Q: The target is a metal-dependent phosphohydrolase from the FCB group, and the sequence shown may be one domain of it. The binder is a 93-residue minibinder.

Target sequence: MPIIDDIFDTFRRNGDALYDGGEVVTQSQHALQAAYFSEQQGNSDVLIAAALLHDYGHVMDKFGDSAESDIDGKHEFVGARFLEHHFVRAVTEPCKLHVAAKRYLCVTEADYFATLSPVSVRSLKLQGGPFTQAQAHAFEQKENYADAVQVRRYDERAKDPFIVTPDFEHFRPCLEAGLRSTA

Starting binder sequence: MSLKEMVKELAKEGLKIARANMPEGYSERILKLGNLDLELLIEPPIIKMFFFVGTDYLIVRYDEETKEIKVEGDKAFKELLKELKEDFKEIMQ

The predicted pose of the binder on its target:
Amino acid sequence: MPIIDDIFDTFRRNGDALYDGGEVVTQSQHALQAAYFSEQQGNSDVLIAAALLHDYGHVMDKFGDSAESDIDGKHEFVGARFLEHHFVRAVTEPCKLHVAAKRYLCVTEADYFATLSPVSVRSLKLQGGPFTQAQAHAFEQKENYADAVQVRRYDERAKDPFIVTPDFEHFRPCLEAGLRSTA
Amino acid sequence: MSLKEMVKELAKEGLKIARANMPEGYSERILKLGNLDLELLIEPPIIKMFFFVGTDYLIVRYDEETKEIKVEGDKAFKELLKELKEDFKEIMQ
């Protein structure tokens, strides 16, 4: 369980920063709200864990020297790579794919783009915009694509400064259920 | 082979694959050399390469239209960033 303690400590240290681009919640509030929405929908422990951790790449401690800070893709790819050392794919793949799920929904659901916040529209452009139909079909072949779509929906909703959520310790059993067996 | 040389070798292979797979975009290909992994993301005119040694990372963003290269990395890659940025100018050409 040291990894779960480390993750909660990371949120304590770094999670009070405002969620990116002028949203009205902190990184910790965003994570807790996404997990709460996943739990309220009756999802499995691992999908609740995926929702909690989906933006972990935004709160991770960085090595102190970054030559370039505007490269998109860092939070979901680097975050998922870290999580893959500790959690099963059912947790880590929805985290890795949640940005791709936004691009997917923009091409497969006619009204989805109109539901995006201004921040999400701006980041969508930097992330490559809506998928083509070929890219959407390829995305659908990924084992965990449907879970990534669900995490993306919670990600977009998790911007409410007034909602009351459980604390991080409430979600510890979900994270424990998602831990890898190690040799 | 040094970490720098492994990065250069995988970058050359990855670039060849990225250009052969345009215009579709391609984000799931993993190439390996020793303990170095490369994951490609192709979003024309942008090519992104995510290199990993364990959880240490190097991200390279190349714009084929403007020829701009951006590089970010931590830990195992930190001291190599300036040299690699120059090497990538040659490789991506």

Every structure and every binding verdict here is computed from modelled interfaces; none of it is measured. The starting design is the first incumbent, meaning the best design so far. Take F50Q. F50 sits on strand 3 of the binder and packs against the target's G73 and F77. Following this substitution, how does the binder compare with the incumbent in predicted binding?

A: It is predicted to bind far worse, so F50 stays. The model settles on no trustworthy placement for this mutant, so there are no new contacts to read. A likely reason is that glutamine puts a polar group where an aromatic ring had met the target's F77.

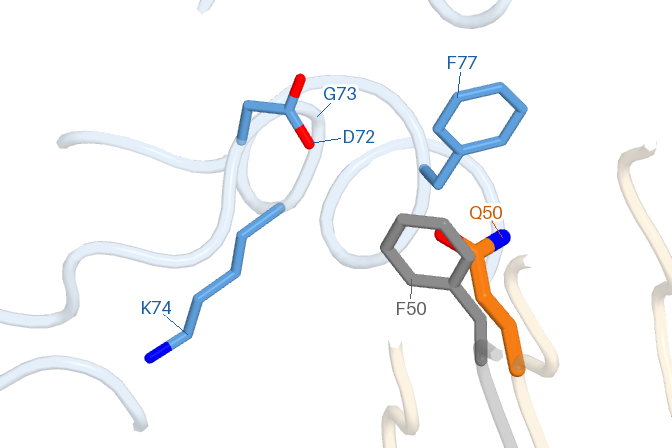
Close-up of F50Q, with the old side chain in gray, the new one in orange and the target's D72, G73, K74 and F77 in blue. The close-ups each come from a single predicted structure, whose polar contacts are dashed; a bond that most other predictions lack is treated as absent in the text.

Q: Rank F52L against the incumbent. F52, also on strand 3, lies against the target's V78 and R81. Which is predicted to bind more strongly?

A: The incumbent, by a plain margin, and it is kept. L52 still touches the target's R81 but no longer V78. Nearby, the binder's G54 loses its backbone hydrogen bond to R81, T55 leaves H85 and E72 leaves K74, while E39 gains contact with K96. Leucine is smaller than phenylalanine and probably covers less of this patch.

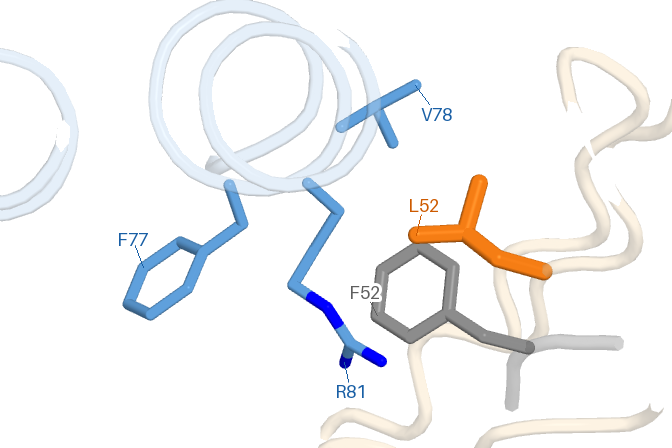
Close-up of F52L, showing the target's F77, V78 and R81.

Q: Now F52L+K70R+D74N on the same incumbent. F52 has the contacts just described, K70 on strand 5 packs against the target's I71, and D74, in a loop, has no steady target contact. Predicted binding: up, down or flat?

A: Down, again plainly, and the incumbent stands. L52 reaches both V78 and R81 this time. R70 keeps I71 and adds a salt bridge with the target's D70, and N74 hydrogen-bonds to D61. Against that, G54's backbone bond to R81 and T55's contact with H85 are gone. The new polar contacts evidently don't make up the difference, but the three substitutions can't be separated here.

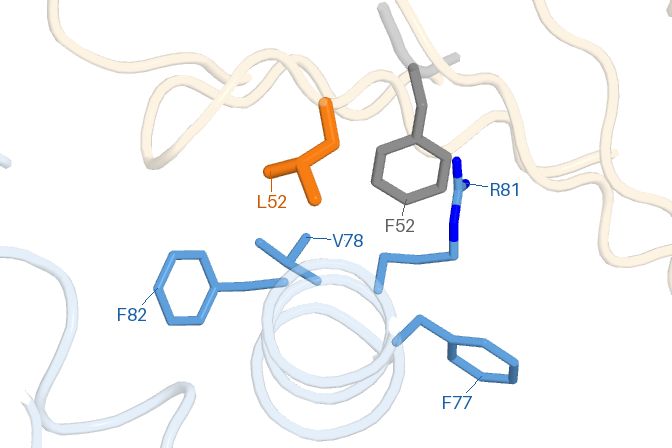
Close-up of F52L in the mutant F52L+K70R+D74N, showing the target's F77, V78, R81 and F82.

Q: Does G25P turn the incumbent into a better or a worse predicted binder? G25 is in a loop and has only a marginal contact with the target's Q135.

A: A better one, plainly, and P25 is carried forward. P25 now packs against the target's A134 and Q135, and its backbone hydrogen-bonds to Q135. Elsewhere, the binder's R61 picks up a salt bridge with D72, while T55 loses H85. Proline probably helps by offering nonpolar surface where glycine has no side chain at all.

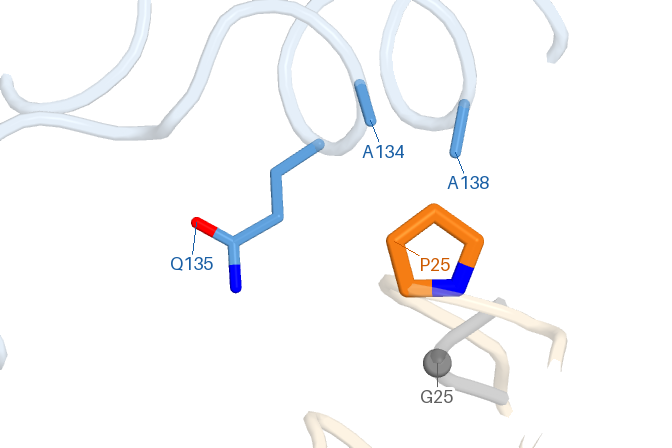
Close-up of G25P, with the old binder laid onto the new pose and the target's A134, Q135 and A138 shown.

Q: On this new incumbent, F52 still packs against the target's V78 and R81. Following F52I, how does the predicted binding compare?

A: Far worse, so F52 remains. I52 touches F77 and R81 but not V78, and G54 loses its backbone hydrogen bond to R81. E39 does gain a salt bridge with that same arginine. As with leucine, the loss of the larger aromatic side chain may be to blame, though the contacts alone don't show why the drop is so large.

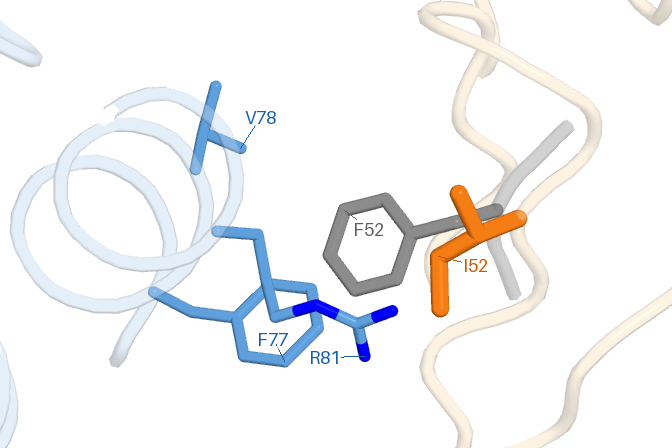
Close-up of F52I on the incumbent carrying P25, showing the target's F77, V78 and R81.

Q: Rank F50M against the incumbent, where F50 packs against the target's G73 and F77. Which is predicted to bind more strongly?

A: The incumbent, plainly, and it holds its place. M50 keeps F77 but gives up G73, and the binder's Y57 loses its hydrogen bond to K74. Methionine is nonpolar, so what is missing may be the aromatic ring facing the target's phenylalanine.

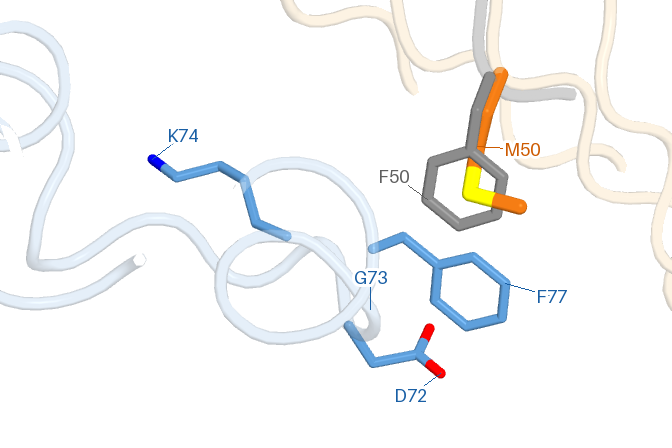
Close-up of F50M, showing the target's D72, G73, K74 and F77.

Q: R61P: up, down or flat in predicted binding? R61 is on strand 4 and forms a salt bridge with the target's D72.

A: Up, plainly, and P61 is carried forward alongside P25. The salt bridge disappears, and P61 packs against the target's I71 instead. E72 joins it on I71 as K70 leaves, and K48 comes near R103, a pairing of like charges. A nonpolar side chain probably suits I71 better than a charged one, and the binder's K48 still pairs with D72.

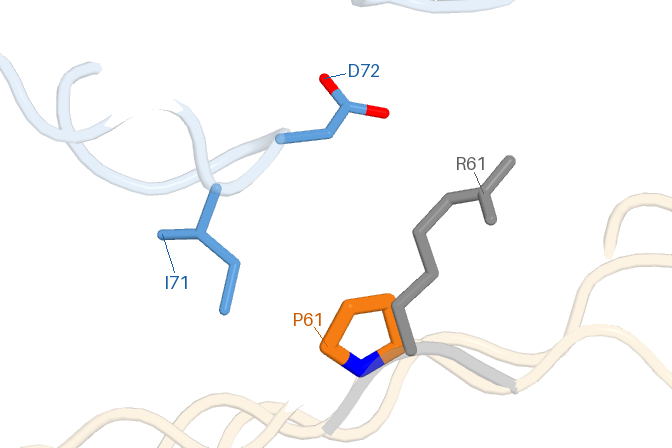
Close-up of R61P, showing the target's I71 and D72.

Q: Does F52W+G73R+K78T make a better or a worse predicted binder? F52 packs against the target's V78 and R81. The binder's G73, on strand 5, has no steady contact, and K78, on helix 2, only grazes D65.

A: A far worse one, and the incumbent stays. W52 covers F77, V78 and R81, and R73 packs against the target's F63 and G73 and pairs with D65. T78 has no steady contact. Meanwhile K48 loses its salt bridge with D72 and sits by K74, E28 loses K96, and F50 loses G73. Giving up well-matched charges may cost more than the added contacts return, but no single substitution can be blamed.

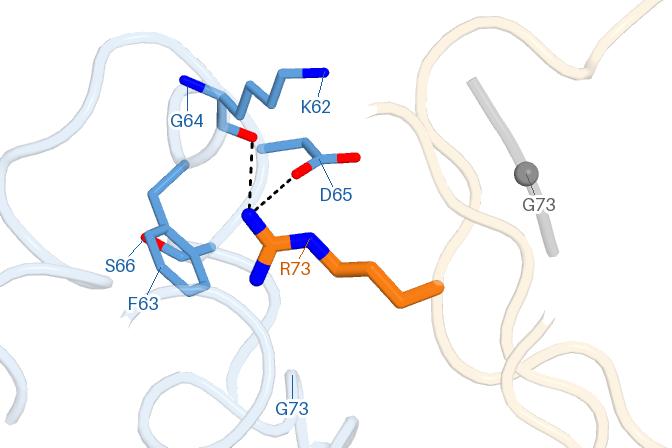
Close-up of G73R in the mutant F52W+G73R+K78T, with the old binder laid onto the new pose and the target's K62, F63, G64, D65, S66 and G73 shown.

Q: F52I again, this time with P61 also in place. F52 still lies against the target's V78 and R81. How does the mutant compare with the incumbent?

A: It is again predicted to bind far worse, and F52 is retained. I52 now makes only slight contact with F77 and R81. P25 reaches A138, E39 pairs with R81 and Y57 meets F77, but Y26 loses Q135 and G54 loses its backbone bond to R81. Isoleucine seems too small to hold this spot by itself.

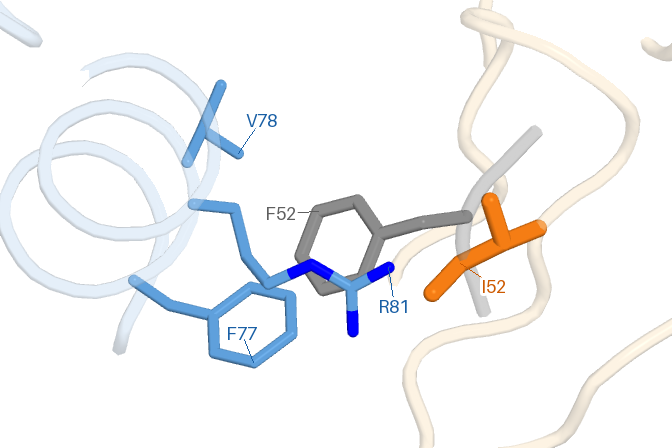
Close-up of F52I on the incumbent carrying P25 and P61, showing the target's F77, V78 and R81.

Q: Rank E28D against the incumbent. E28 is on strand 1 and forms salt bridges with the target's K96 and K142. Which is predicted to bind more strongly?

A: Neither; they look equivalent, and the incumbent is kept. D28 holds the salt bridge with K142 and drops the one with K96. Keeping a negative charge beside K142 may be enough to preserve the balance.

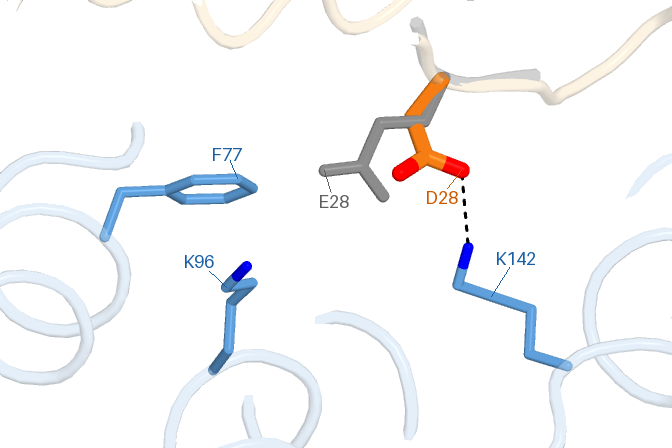
Close-up of E28D, showing the target's F77, K96 and K142.

Q: Y26W+I30Y+T55I: up, down or flat? Y26, in a loop, packs against the target's F131, Q135 and F139. I30, on strand 1, has no steady contact, and T55, in a loop, touches F82.

A: Flat in predicted binding, so nothing is carried forward. W26 keeps its partners and adds A138 and K142, Y30 hydrogen-bonds to K96, and I55 adds K62, including a backbone hydrogen bond. E28, however, loses its salt bridge with K96. Gains and losses may cancel, and the three effects can't be told apart.

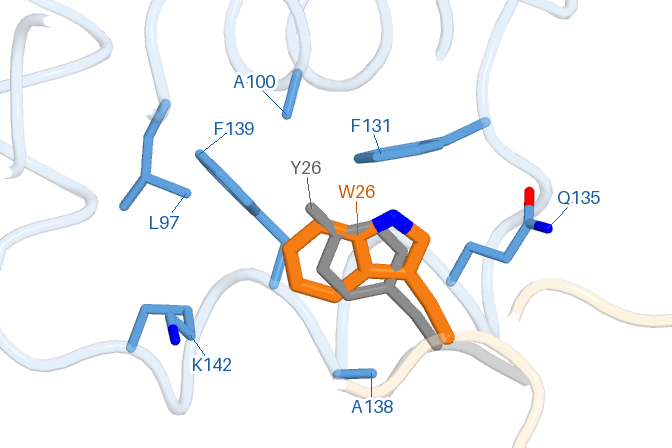
Close-up of Y26W in the mutant Y26W+I30Y+T55I, showing the target's L97, A100, F131, Q135, A138, F139 and K142.

Q: Does E72D give a better or a worse predicted binder? E72, on strand 5, hydrogen-bonds to the target's S69, packs against I71 and forms a salt bridge with K74.

A: A far worse one, and E72 stays. The binder's D72 keeps both I71 and the salt bridge with K74, and trades S69 for S66. Aspartate is shorter with the same charge, so length may matter here, but the contacts don't explain so large a fall.

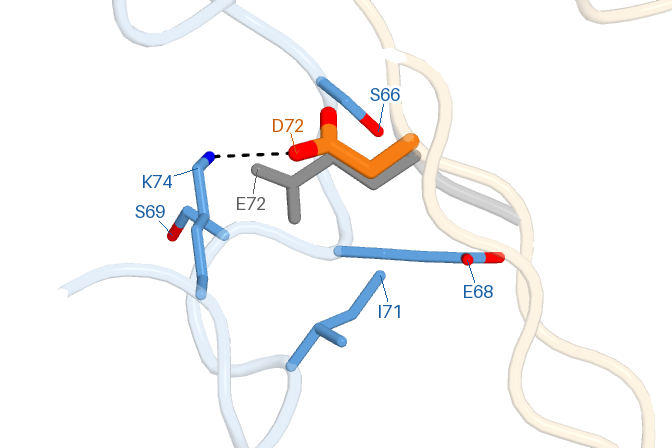
Close-up of E72D, showing the target's S66, E68, S69, I71 and K74.

Q: Following E43L+F50L+T55Y, how does the binder compare? E43, on strand 2, pairs with the target's R103, F50 packs against G73 and F77, and T55 touches F82.

A: It is predicted to bind far worse, and the incumbent remains. L43 only brushes R103 and F131, L50 keeps F77 but not G73, and Y55 adds H85 to F82. E28 also loses its salt bridge with K96. Losing negative charge opposite the target's basic residues is a plausible cause, though the substitutions came together.

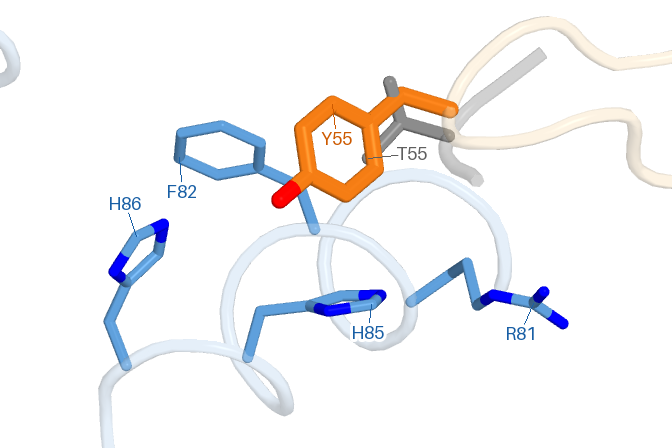
Close-up of T55Y in the mutant E43L+F50L+T55Y, showing the target's R81, F82, H85 and H86.

Q: Rank Y26L+F50D+D74W against the incumbent. Y26 packs against the target's F131, Q135 and F139, and F50 against G73 and F77. D74 pairs with K62 but sits near D65, a like charge. Which is predicted to bind more strongly?

A: The incumbent, by a wide margin, and it is kept. The mutant yields no dependable placement, so its contacts can't be read. Placing a charged aspartate where F50 had met the target's F77 is a likely problem, but the shares of the three can't be assigned.

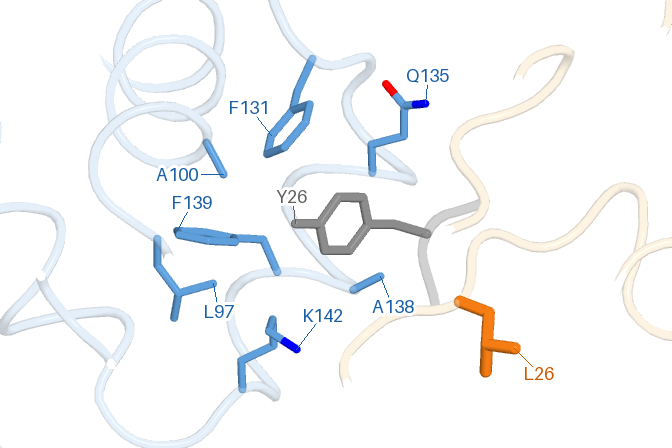
Close-up of Y26L in the mutant Y26L+F50D+D74W, laid onto the earlier design's pose, showing the target's L97, A100, F131, Q135, A138, F139 and K142.

Q: E28T+I30Y+F52I: up, down or flat? E28 pairs with the target's K96 and K142, I30 has no steady contact, and F52 packs against V78 and R81.

A: Up, plainly, and all three are carried forward. T28 packs against F77 and hydrogen-bonds to K142, Y30 packs against R81, and I52 keeps both V78 and R81. E39 gains a salt bridge with R81 as D37 loses its own, and E43 adds a hydrogen bond to Q135. F52I alone is predicted to be far worse on both earlier incumbents, so its new partners seem to matter; perhaps Y30 supplies aromatic surface that I52 lacks. Which partner matters most is unresolved.

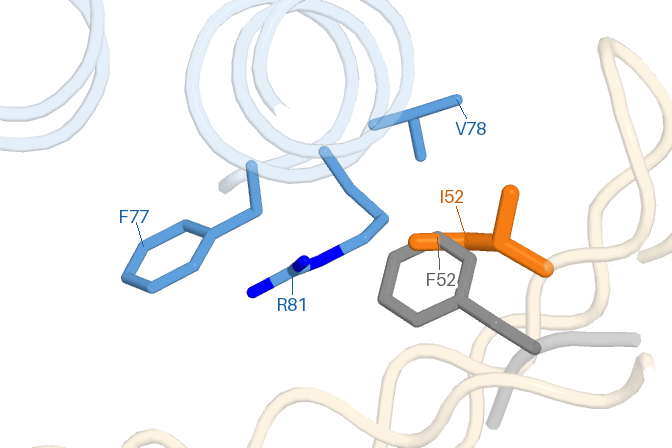
Close-up of F52I in the mutant E28T+I30Y+F52I, showing the target's F77, V78 and R81.

Q: Does E24Y+T28E+E43T make a better or a worse predicted binder? E24, in a loop, barely meets the target's A138. T28 packs against F77 and hydrogen-bonds to K142, and E43 pairs with R103 and hydrogen-bonds to Q135.

A: A far worse one, and the incumbent stands. There is again no reliable placement to read contacts from. E43T removes the negative charge facing the target's R103, which may contribute, but the three changes aren't separated.

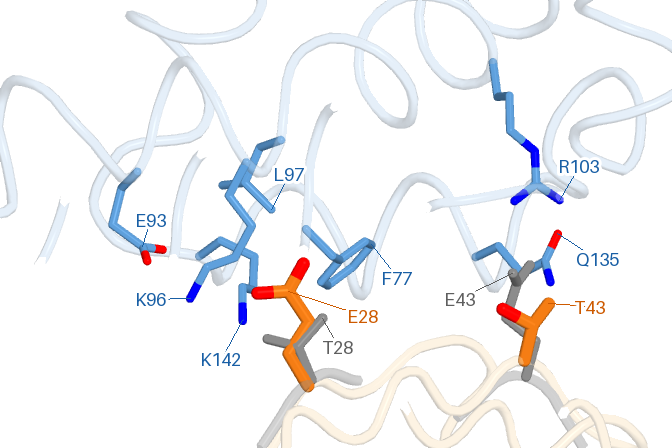
Close-up of T28E and E43T in the mutant E24Y+T28E+E43T, laid onto the earlier design's pose, showing the target's F77, E93, K96, L97, R103, Q135 and K142.

Q: Which design is the overall best?

A: The incumbent left standing, which carries G25P, E28T, I30Y, F52I and R61P. It is predicted to bind far better than the starting design.

Final binder sequence: MSLKEMVKELAKEGLKIARANMPEPYSTRYLKLGNLDLELLIEPPIIKMFFIVGTDYLIVPYDEETKEIKVEGDKAFKELLKELKEDFKEIMQ

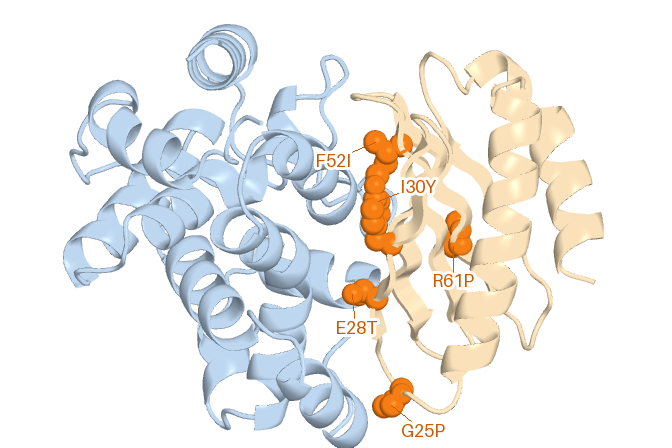
The whole final complex, with the target in pale blue, the binder in pale orange and the side chains that differ from the start as orange spheres.

Q: What does this target want from a binder?

A: The predictions favor nonpolar contacts ringed by well-placed charge. At the center is the target's F77, and the binder's position 50 wants phenylalanine there: glutamine and methionine both lose on their own, and leucine and aspartate appear only in losing combinations. Position 52, over V78 and R81, depends on context. Phenylalanine beats leucine or isoleucine alone, yet isoleucine is in the best design beside T28 and Y30.

Proline is favored at 25, against A134 and Q135, and at 61, against I71; each gains as a single change. Y26 suits the pocket around F131, Q135 and F139. Tryptophan there is tolerated in a combination that comes out even.

The target's basic residues call for acids on the binder: E39 for R81 and K96, and E43 for R103, where both replacements fall in losing combinations. K48 answers the target's acidic D72. Position 28 is more flexible, since aspartate matches glutamate and threonine belongs to a winning set. E72 is best left alone, because even aspartate is predicted to cost a great deal, for reasons the contacts leave unclear.

What to avoid, then, is polar or charged side chains at 50, shortening E72, and trading away the acids that face the target's lysines and arginines without a replacement contact.